The target is a DUF4649 domain-containing protein from Lactobacillaceae, or possibly just one domain of it. The site of interest takes in two strands and the turn between them, a nearby loop, and parts of the helices.

Target sequence: MLEINYQANGEKRTISFKSPADFVADEQLEVPSLQDYYRVIAVKVAGSQDVNFKGTTIGDLYNYFLN

The starting design, an 85-residue minibinder: SMLMNRISEQVAALDKIEDVEEKYKAGIMYMDFFDKNLIEAKKSPSKEAKEIIAFIEKNMAEVGPEINKLKIILRKRQFAARAAQ

Backbone model:
């Protein structure tokens, strides 16, 4: 379970994916759930393990999990 | 206002960037700046805050689609590079 806390359009929001692979697949859709410029506040795997990645945005998180 | 002038300068600067990757990265930075200031402006009910909100939203609506276009180009380059391996 991947949980992403993010900021969009002046609001803080949360979205969950079954896995990092599902997040990557969603970002590759023609109309993804998350825009690249949304600021990532926190990312957790398995409900509790924080993910540290280089960058600050959904686009950066995508690149982290893609590589 | 000083904020509105800065946002206008950022959009003008973005328009001058020709390199796709540089333009994408700058666009991401400017959208983050716009969103942070949108949060702050939404805390106030004043007429001045409402004008700032409208201005920011207008500029985000202009820049956001450009970032998406740049993303598509960069991802096509990524796929092309992988296919050449």
């Amino acid at each position: 379970m991947l949980e992403i806390n993010y900021q969009a359009n002046g609001e803080k929001r949360t979205i969950s994916f079954k896995s990092p692979a599902d997040f990557v697949a969603d970002e590759q859709l023609e109309v993804p759930s998350l825009q690249d410029y949304y600021r990532v506040i926190a990312v957790k795997v398995a409900g509790s393990q924080d993910v540290n990645f280089k960058g600050t945005t959904i686009g950066d998180l995508y690149n982290y999990f893609l590589n | 206002s000083m904020l509105m002038n800065r946002i206008s300068e950022q959009v003008a600067a973005l328009d001058k960037i020709e390199d796709v990757e540089e333009k994408y990265k700058a666009g991401i930075m400017y959208m983050d700046f716009f969103d942070k200031n949108l949060i702050e402006a939404k805390k106030s009910p004043s007429k001045e805050a409402k004008e700032i909100i409208a201005f920011i939203e207008k500029n985000m609506a202009e820049v956001g689609p450009e970032i998406n276009k740049l993303k598509i180009i960069l991802r096509k380059r990524q796929f092309a590079a992988r296919a050449a391996q």

The binder meets the site with its second and third helices. Each candidate below makes one or more replacements in the parent sequence, meaning the best binder so far. All structures and changes in binding are computed, and none is measured.

With I39A and E62K, would the binder hold the target more firmly? Yes, the prediction is a firmer hold. On the binder's second helix, Ile39 rests against the target's Gln7 and Gly10, and the smaller alanine keeps only Gly10. Binder position 62, on the third helix, reverses its charge but has no lasting target contact either way. Either replacement could be responsible, and both enter the parent sequence.

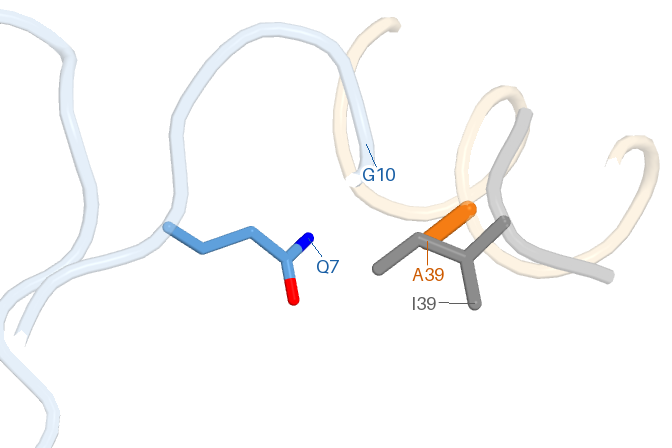
I39A beside the target's Gln7 and Gly10, with the old side chain gray, the new one orange and target residues blue. These views use one predicted model apiece and draw its polar contacts as dashes; a bond that most other predictions lack is treated as absent in the text.

Does pairing D35E with E66V strengthen or weaken the complex? It is predicted to weaken it, so the parent sequence stays. Asp35, on the binder's second helix, hydrogen-bonds to the target's Gln7 and to the backbone of Asn9 and Gly10. Glutamate keeps the latter bonds, but now binds Gln7 through its own backbone and leans on the target's Ala8 in place of Gln7. Binder position 66 stays out of the interface, though its share in the result is unknown.

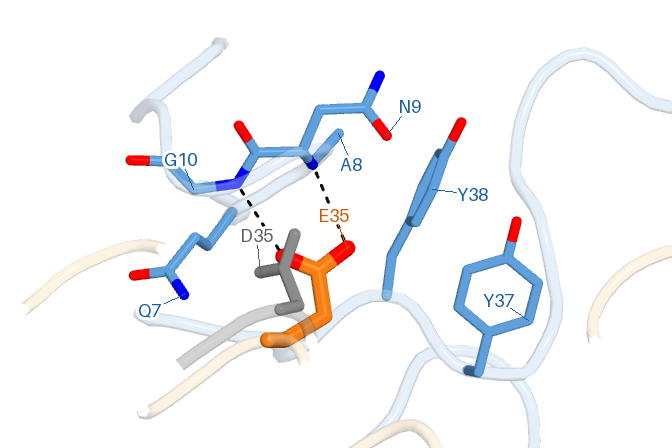
D35E with the target's Gln7 through Gly10, Tyr37 and Tyr38.

Does a candidate carrying L38Y and A39I lose or gain affinity? It loses a great deal of predicted affinity and is set aside. In the parent sequence, Leu38 lies against the target's Asn9 and Gly10, and Ala39 touches that same glycine. The candidate cannot be placed reliably on the target, so its contacts are unknown. Two larger side chains may be more than this turn can accommodate.

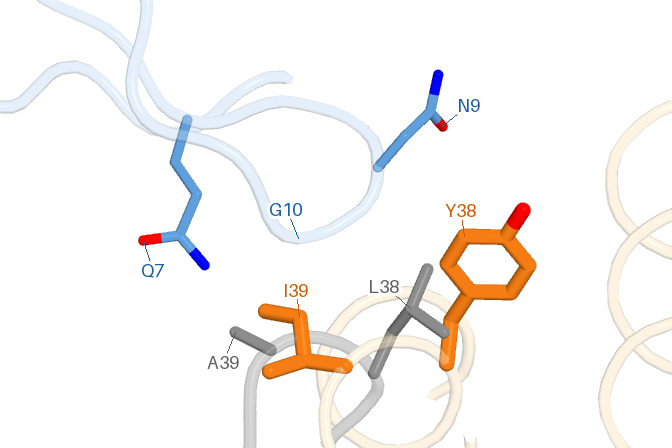
L38Y and A39I near the target's Gln7, Asn9 and Gly10.

Do D35E and N68Y leave the target bound more firmly than the parent sequence does? No, far less firmly, according to the prediction. Asn68, on the binder's third helix, hydrogen-bonds to the target's Gln35. With a bulky ring there and a longer acid at binder position 35, no convincing bound arrangement emerges. Two separate polar contacts are altered at once, and neither replacement is kept.

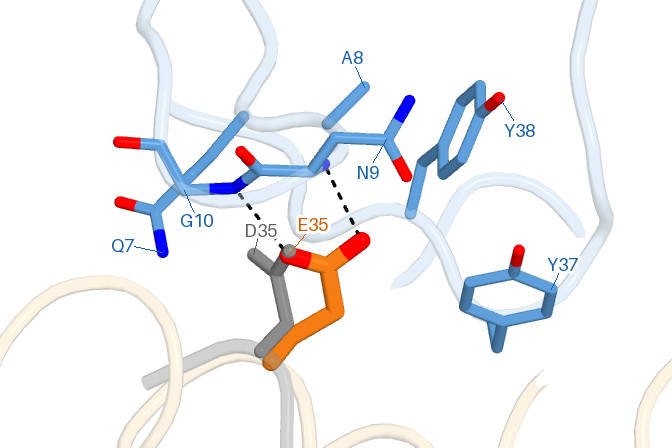
D35E among the target's Gln7 through Gly10, Tyr37 and Tyr38.

Is D35E together with N68K harmful or helpful? Very harmful, the modelling suggests, and the pair is dropped. Once again the binder's position on the target is uncertain. Lysine can donate hydrogen bonds, but like tyrosine it is longer than asparagine, so it may be poorly placed to meet the target's Gln35.

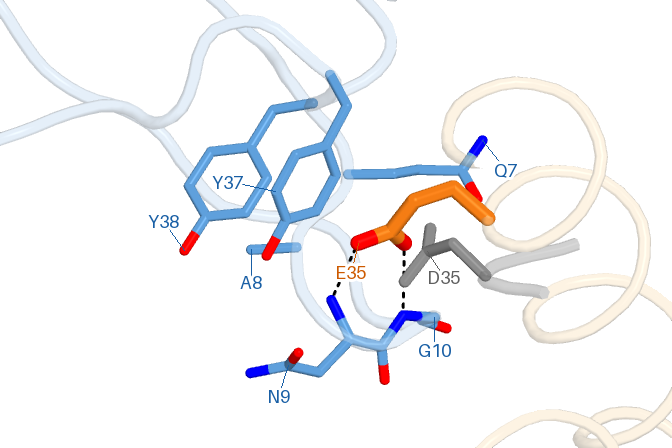
D35E, shown with the target's Gln7 through Gly10, Tyr37 and Tyr38.

Would D35E alone hurt the binder's grip? Yes, it is expected to weaken binding, and it is not kept. Glutamate still reaches the backbone of the target's Asn9 and Gly10, but gives up Gln7 for a contact with Ala8. The charge is unchanged, so the extra methylene probably spoils the fit. The loss is milder than in the previous two candidates, suggesting that their replacements of the binder's Asn68 add damage.

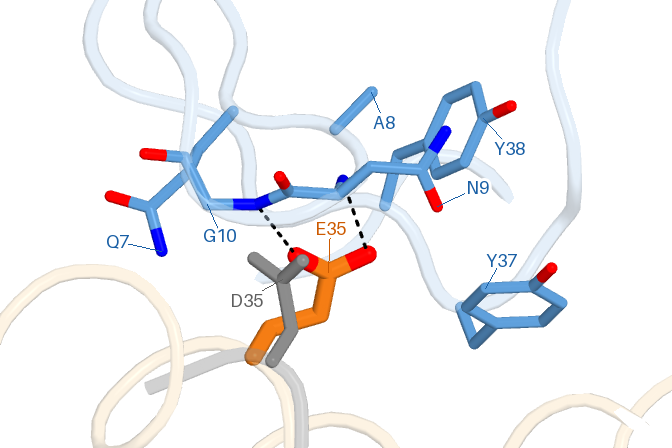
D35E next to the target's Gln7 through Gly10, Tyr37 and Tyr38.

If the binder carried I28F, would it hold on more firmly? No, the computed hold is looser, and isoleucine stays. Ile28, on the binder's second helix, sits against the target's Asp36 and Tyr37. Phenylalanine touches both and reaches the target's Thr57, while the binder's Asn68 and Ile72 pick up contacts with the target's Glu30. These gains do not explain the loss, and they show that extra contacts need not mean a better design.

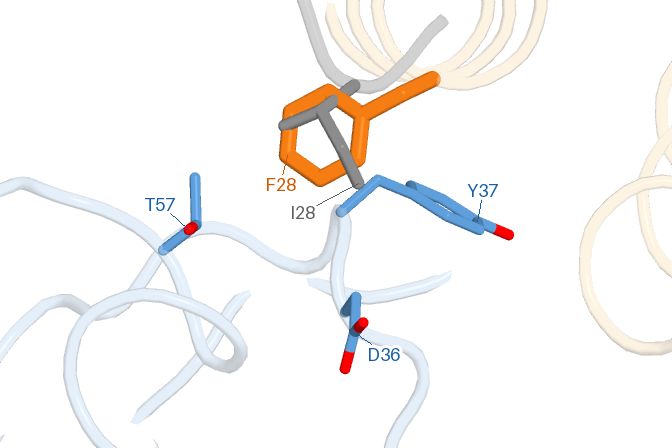
I28F with the target's Asp36, Tyr37 and Thr57.

Do A26G and D35E make the complex stronger or weaker? Weaker, as modelled, so neither carries forward. Binder position 26 has no stable contact with the target, although glycine generally makes a helix less stable. The binder's Glu35 again trades the target's Gln7 for Ala8, and a new salt bridge from the binder's Lys71 to the target's Glu27 apparently fails to compensate.

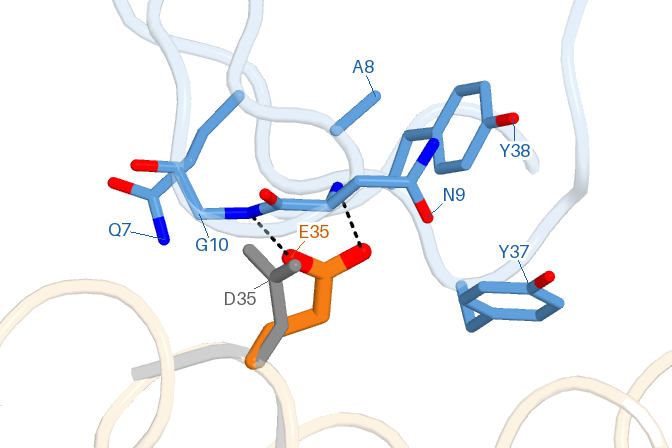
D35E alongside the target's Gln7 through Gly10, Tyr37 and Tyr38.

Relative to the parent sequence, is affinity lost or gained with R6E and E66V? Predicted affinity is gained, and both replacements are adopted. Neither position 6 on the binder's first helix nor position 66 on its third engages the target, before or after. However, the binder's Ile67 now settles against the target's Tyr37, a good match of aliphatic side chain and aromatic ring. The benefit seems indirect and cannot be assigned to either replacement.

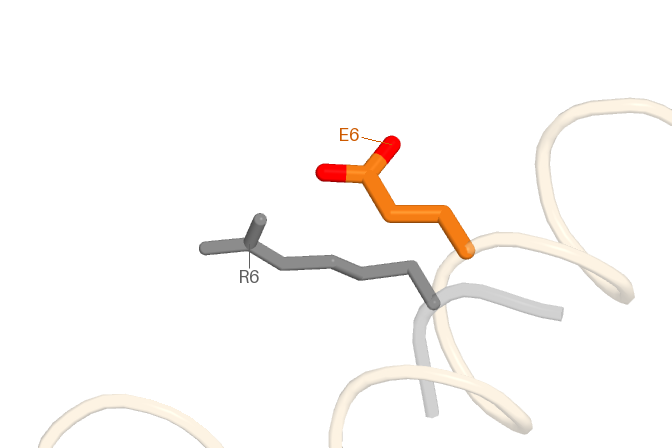
R6E, with no target residue close enough to draw.

Does D35S leave the target more firmly bound? No, much less firmly in the prediction, and aspartate stays. The candidate has no dependable bound structure. Serine is shorter than aspartate and uncharged, so it probably cannot link the target's Gln7 with the backbone of Asn9 and Gly10 as a carboxylate does.

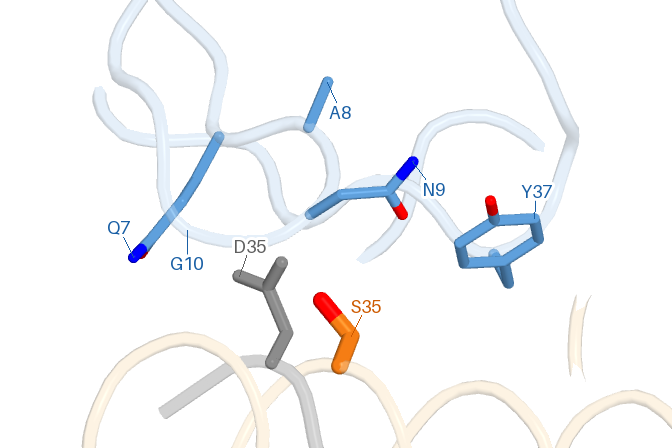
D35S with the target's Gln7 through Gly10 and Tyr37.

Are D35R and L38I helpful or harmful? They are predicted to be very harmful, and both are discarded. The binder's Asp35 and Leu38 both hold the target's turn at Asn9 and Gly10, and without them no clear binding mode appears. Arginine puts a long, positive hydrogen-bond donor where an acceptor was, while isoleucine branches closer to the backbone than leucine. Either could upset the fit.

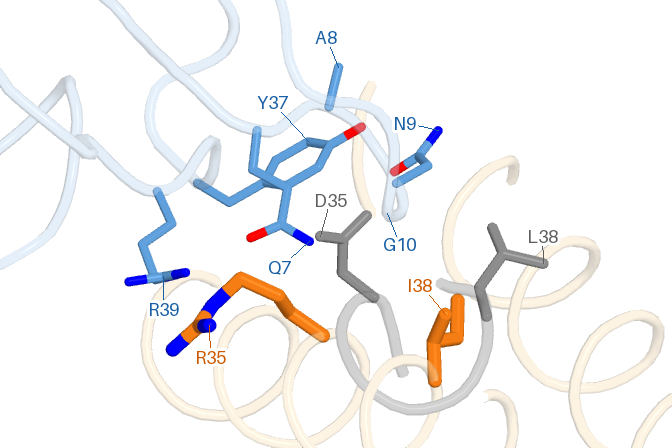
D35R and L38I with the target's Gln7 through Gly10, Tyr37 and Arg39.

Would D35Y with K71H loosen the binder's grip? Yes, computed binding falls sharply, and the parent sequence stands. The candidate cannot be positioned with any certainty. Tyrosine puts a large neutral ring where the binder's Asp35 meets the turn, and histidine shortens the side chain with which the binder's Lys71 touches the target's Asp36. Their effects cannot be separated.

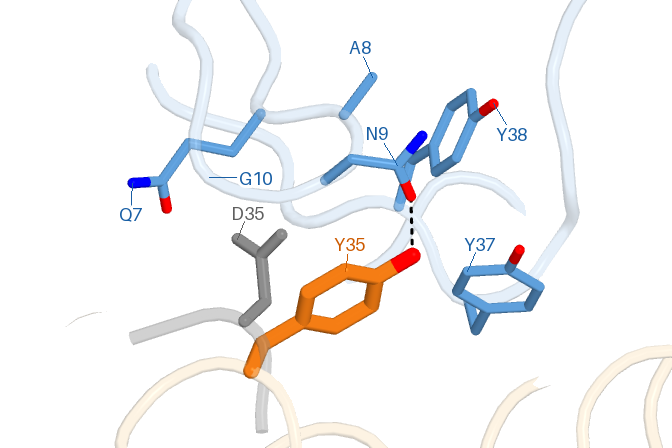
D35Y with the target's Gln7 through Gly10, Tyr37 and Tyr38.

Given A39I and I67V, would the binder cling more tightly? No, it is predicted to bind far less tightly, and the pair is left behind. The binder's restored Ile39 touches the target's Gln7 again, but the binder's Asp35 stops packing against that glutamine. Meanwhile the binder's Val67, one carbon smaller than isoleucine, loses the target's Tyr37. Crowding at one spot and a gap at the other may both contribute.

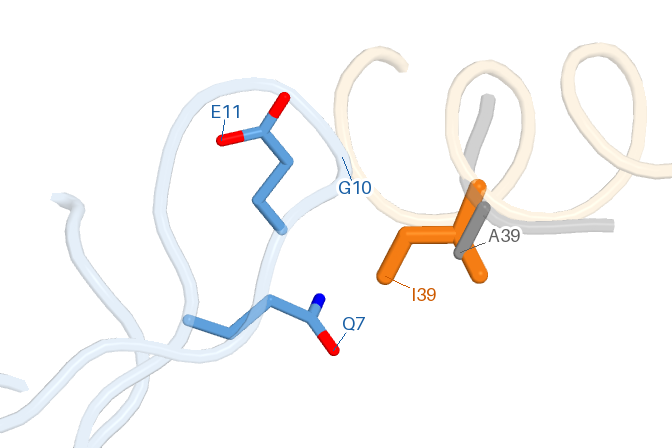
A39I near the target's Gln7, Gly10 and Glu11.

Does P65K strengthen or weaken the complex? It strengthens the modelled complex and joins the parent sequence. Neither residue at binder position 65 makes a persistent target contact, but the nearby Asn68 regains its hydrogen bond to the target's Gln35. Proline interrupts a helix's backbone hydrogen bonding, so removing it plausibly helps the third helix present its side chains.

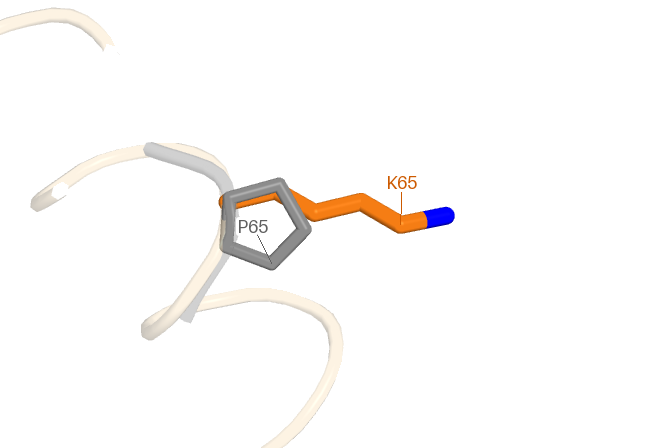
P65K, with no target residue near enough to appear.

In this updated parent sequence, do L38Y and A39I cost affinity or add it? They cost a lot of predicted affinity and are rejected again. The new side chains touch the same target residues as the old ones, but the binder's Asp35 and Lys42 both lose their hydrogen bonds to the backbone of the target's Asn9. The added bulk may nudge the turn away from its polar partners.

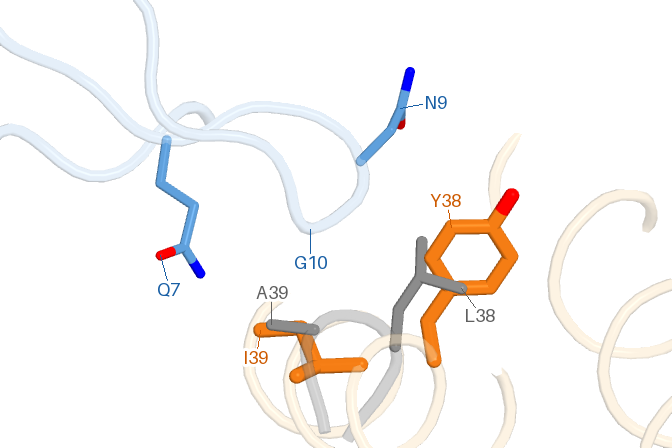
L38Y and A39I beside the target's Gln7, Asn9 and Gly10.

Is the target held more firmly with L38Y alone? No, the prediction is a far weaker hold, so leucine remains. Tyrosine keeps the target's Asn9 but loses Gly10. The binder's Asp35 and Ile67 also stop packing against the target's Gln7 and Tyr37, respectively, though other binder residues gain contacts with Asp36 and Tyr37 on the target. This replacement is enough for a large loss, probably because the ring fits the turn poorly.

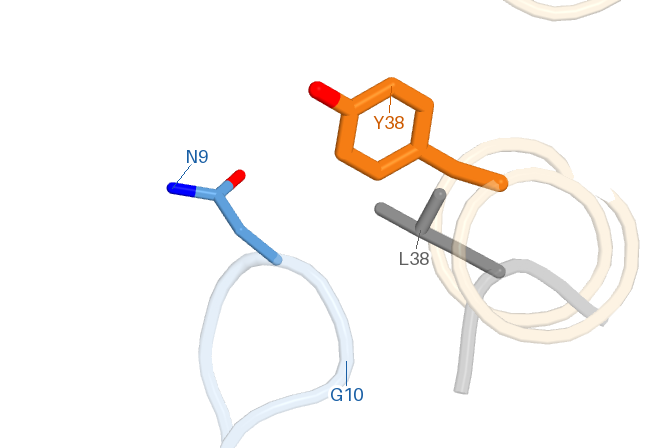
L38Y with the target's Asn9 and Gly10.

Is K42V harmful or helpful? Very harmful, by the computed result, and it is not adopted. Lys42, on the binder's second helix, forms a salt bridge with the target's Glu11 and a hydrogen bond to the backbone of Asn9. Short, nonpolar valine can do neither. The binder's Asp35 also lets go of the target's Gln7 and Gly10, which suggests that lysine helps keep this whole patch aligned. Contacts gained elsewhere do not appear to make up for it.

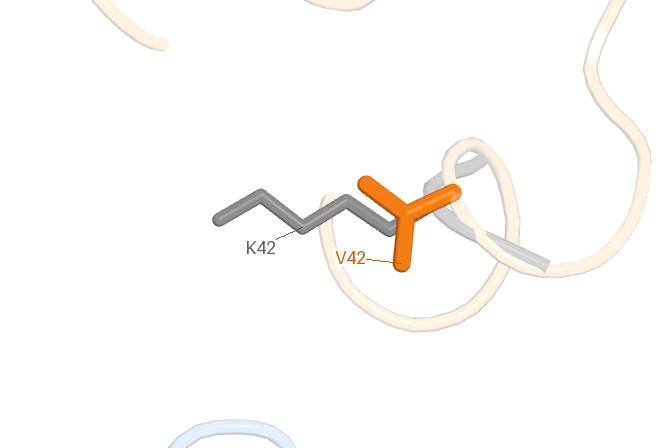
K42V, with the old binder laid onto the new pose and no target residue close enough to draw.

The best design combines R6E, I39A, E62K, P65K and E66V. It is predicted to be far better than the start, and its interface is modelled with confidence.

Final sequence: SMLMNEISEQVAALDKIEDVEEKYKAGIMYMDFFDKNLAEAKKSPSKEAKEIIAFIEKNMAKVGKVINKLKIILRKRQFAARAAQ

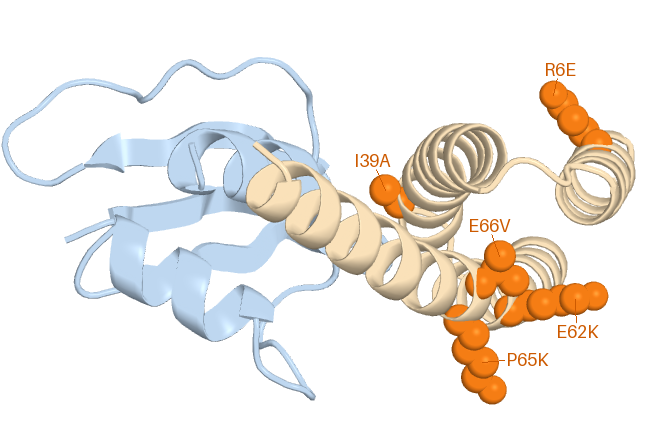
The whole final complex, with the target pale blue, the binder pale orange and the side chains that differ from the start as orange spheres.

The predictions favor a close fit between the binder's second helix and the target's stretch from Gln7 to Glu11. On the binder, that means a short carboxylate at Asp35, leucine at 38 and a long positive side chain at Lys42. Small Ala39 accompanies the better designs, though it is never tested alone.

The target's Tyr37 takes nonpolar partners, the binder's Ile28, Met31 and Ile67. Around them, the binder's Tyr24 and Lys71 meet the target's Asp36, and the binder's Asp32, Asn68 and Arg82 make polar contacts with the target's Arg39, Gln35 and Asn67, respectively. The binder's Arg75 pairs with the target's acidic Glu27 and Asp36. Of these, binder positions 24, 31, 32, 75 and 82 are never varied, so their roles rest on the modelled structure alone.

The predictions argue against replacing the binder's Asp35, even with glutamate, against aromatic rings at 28 or 38, and against a short nonpolar residue at 42. They favor keeping those contacts intact and seeking gains in the supporting helices, for example by removing a proline from the middle of one.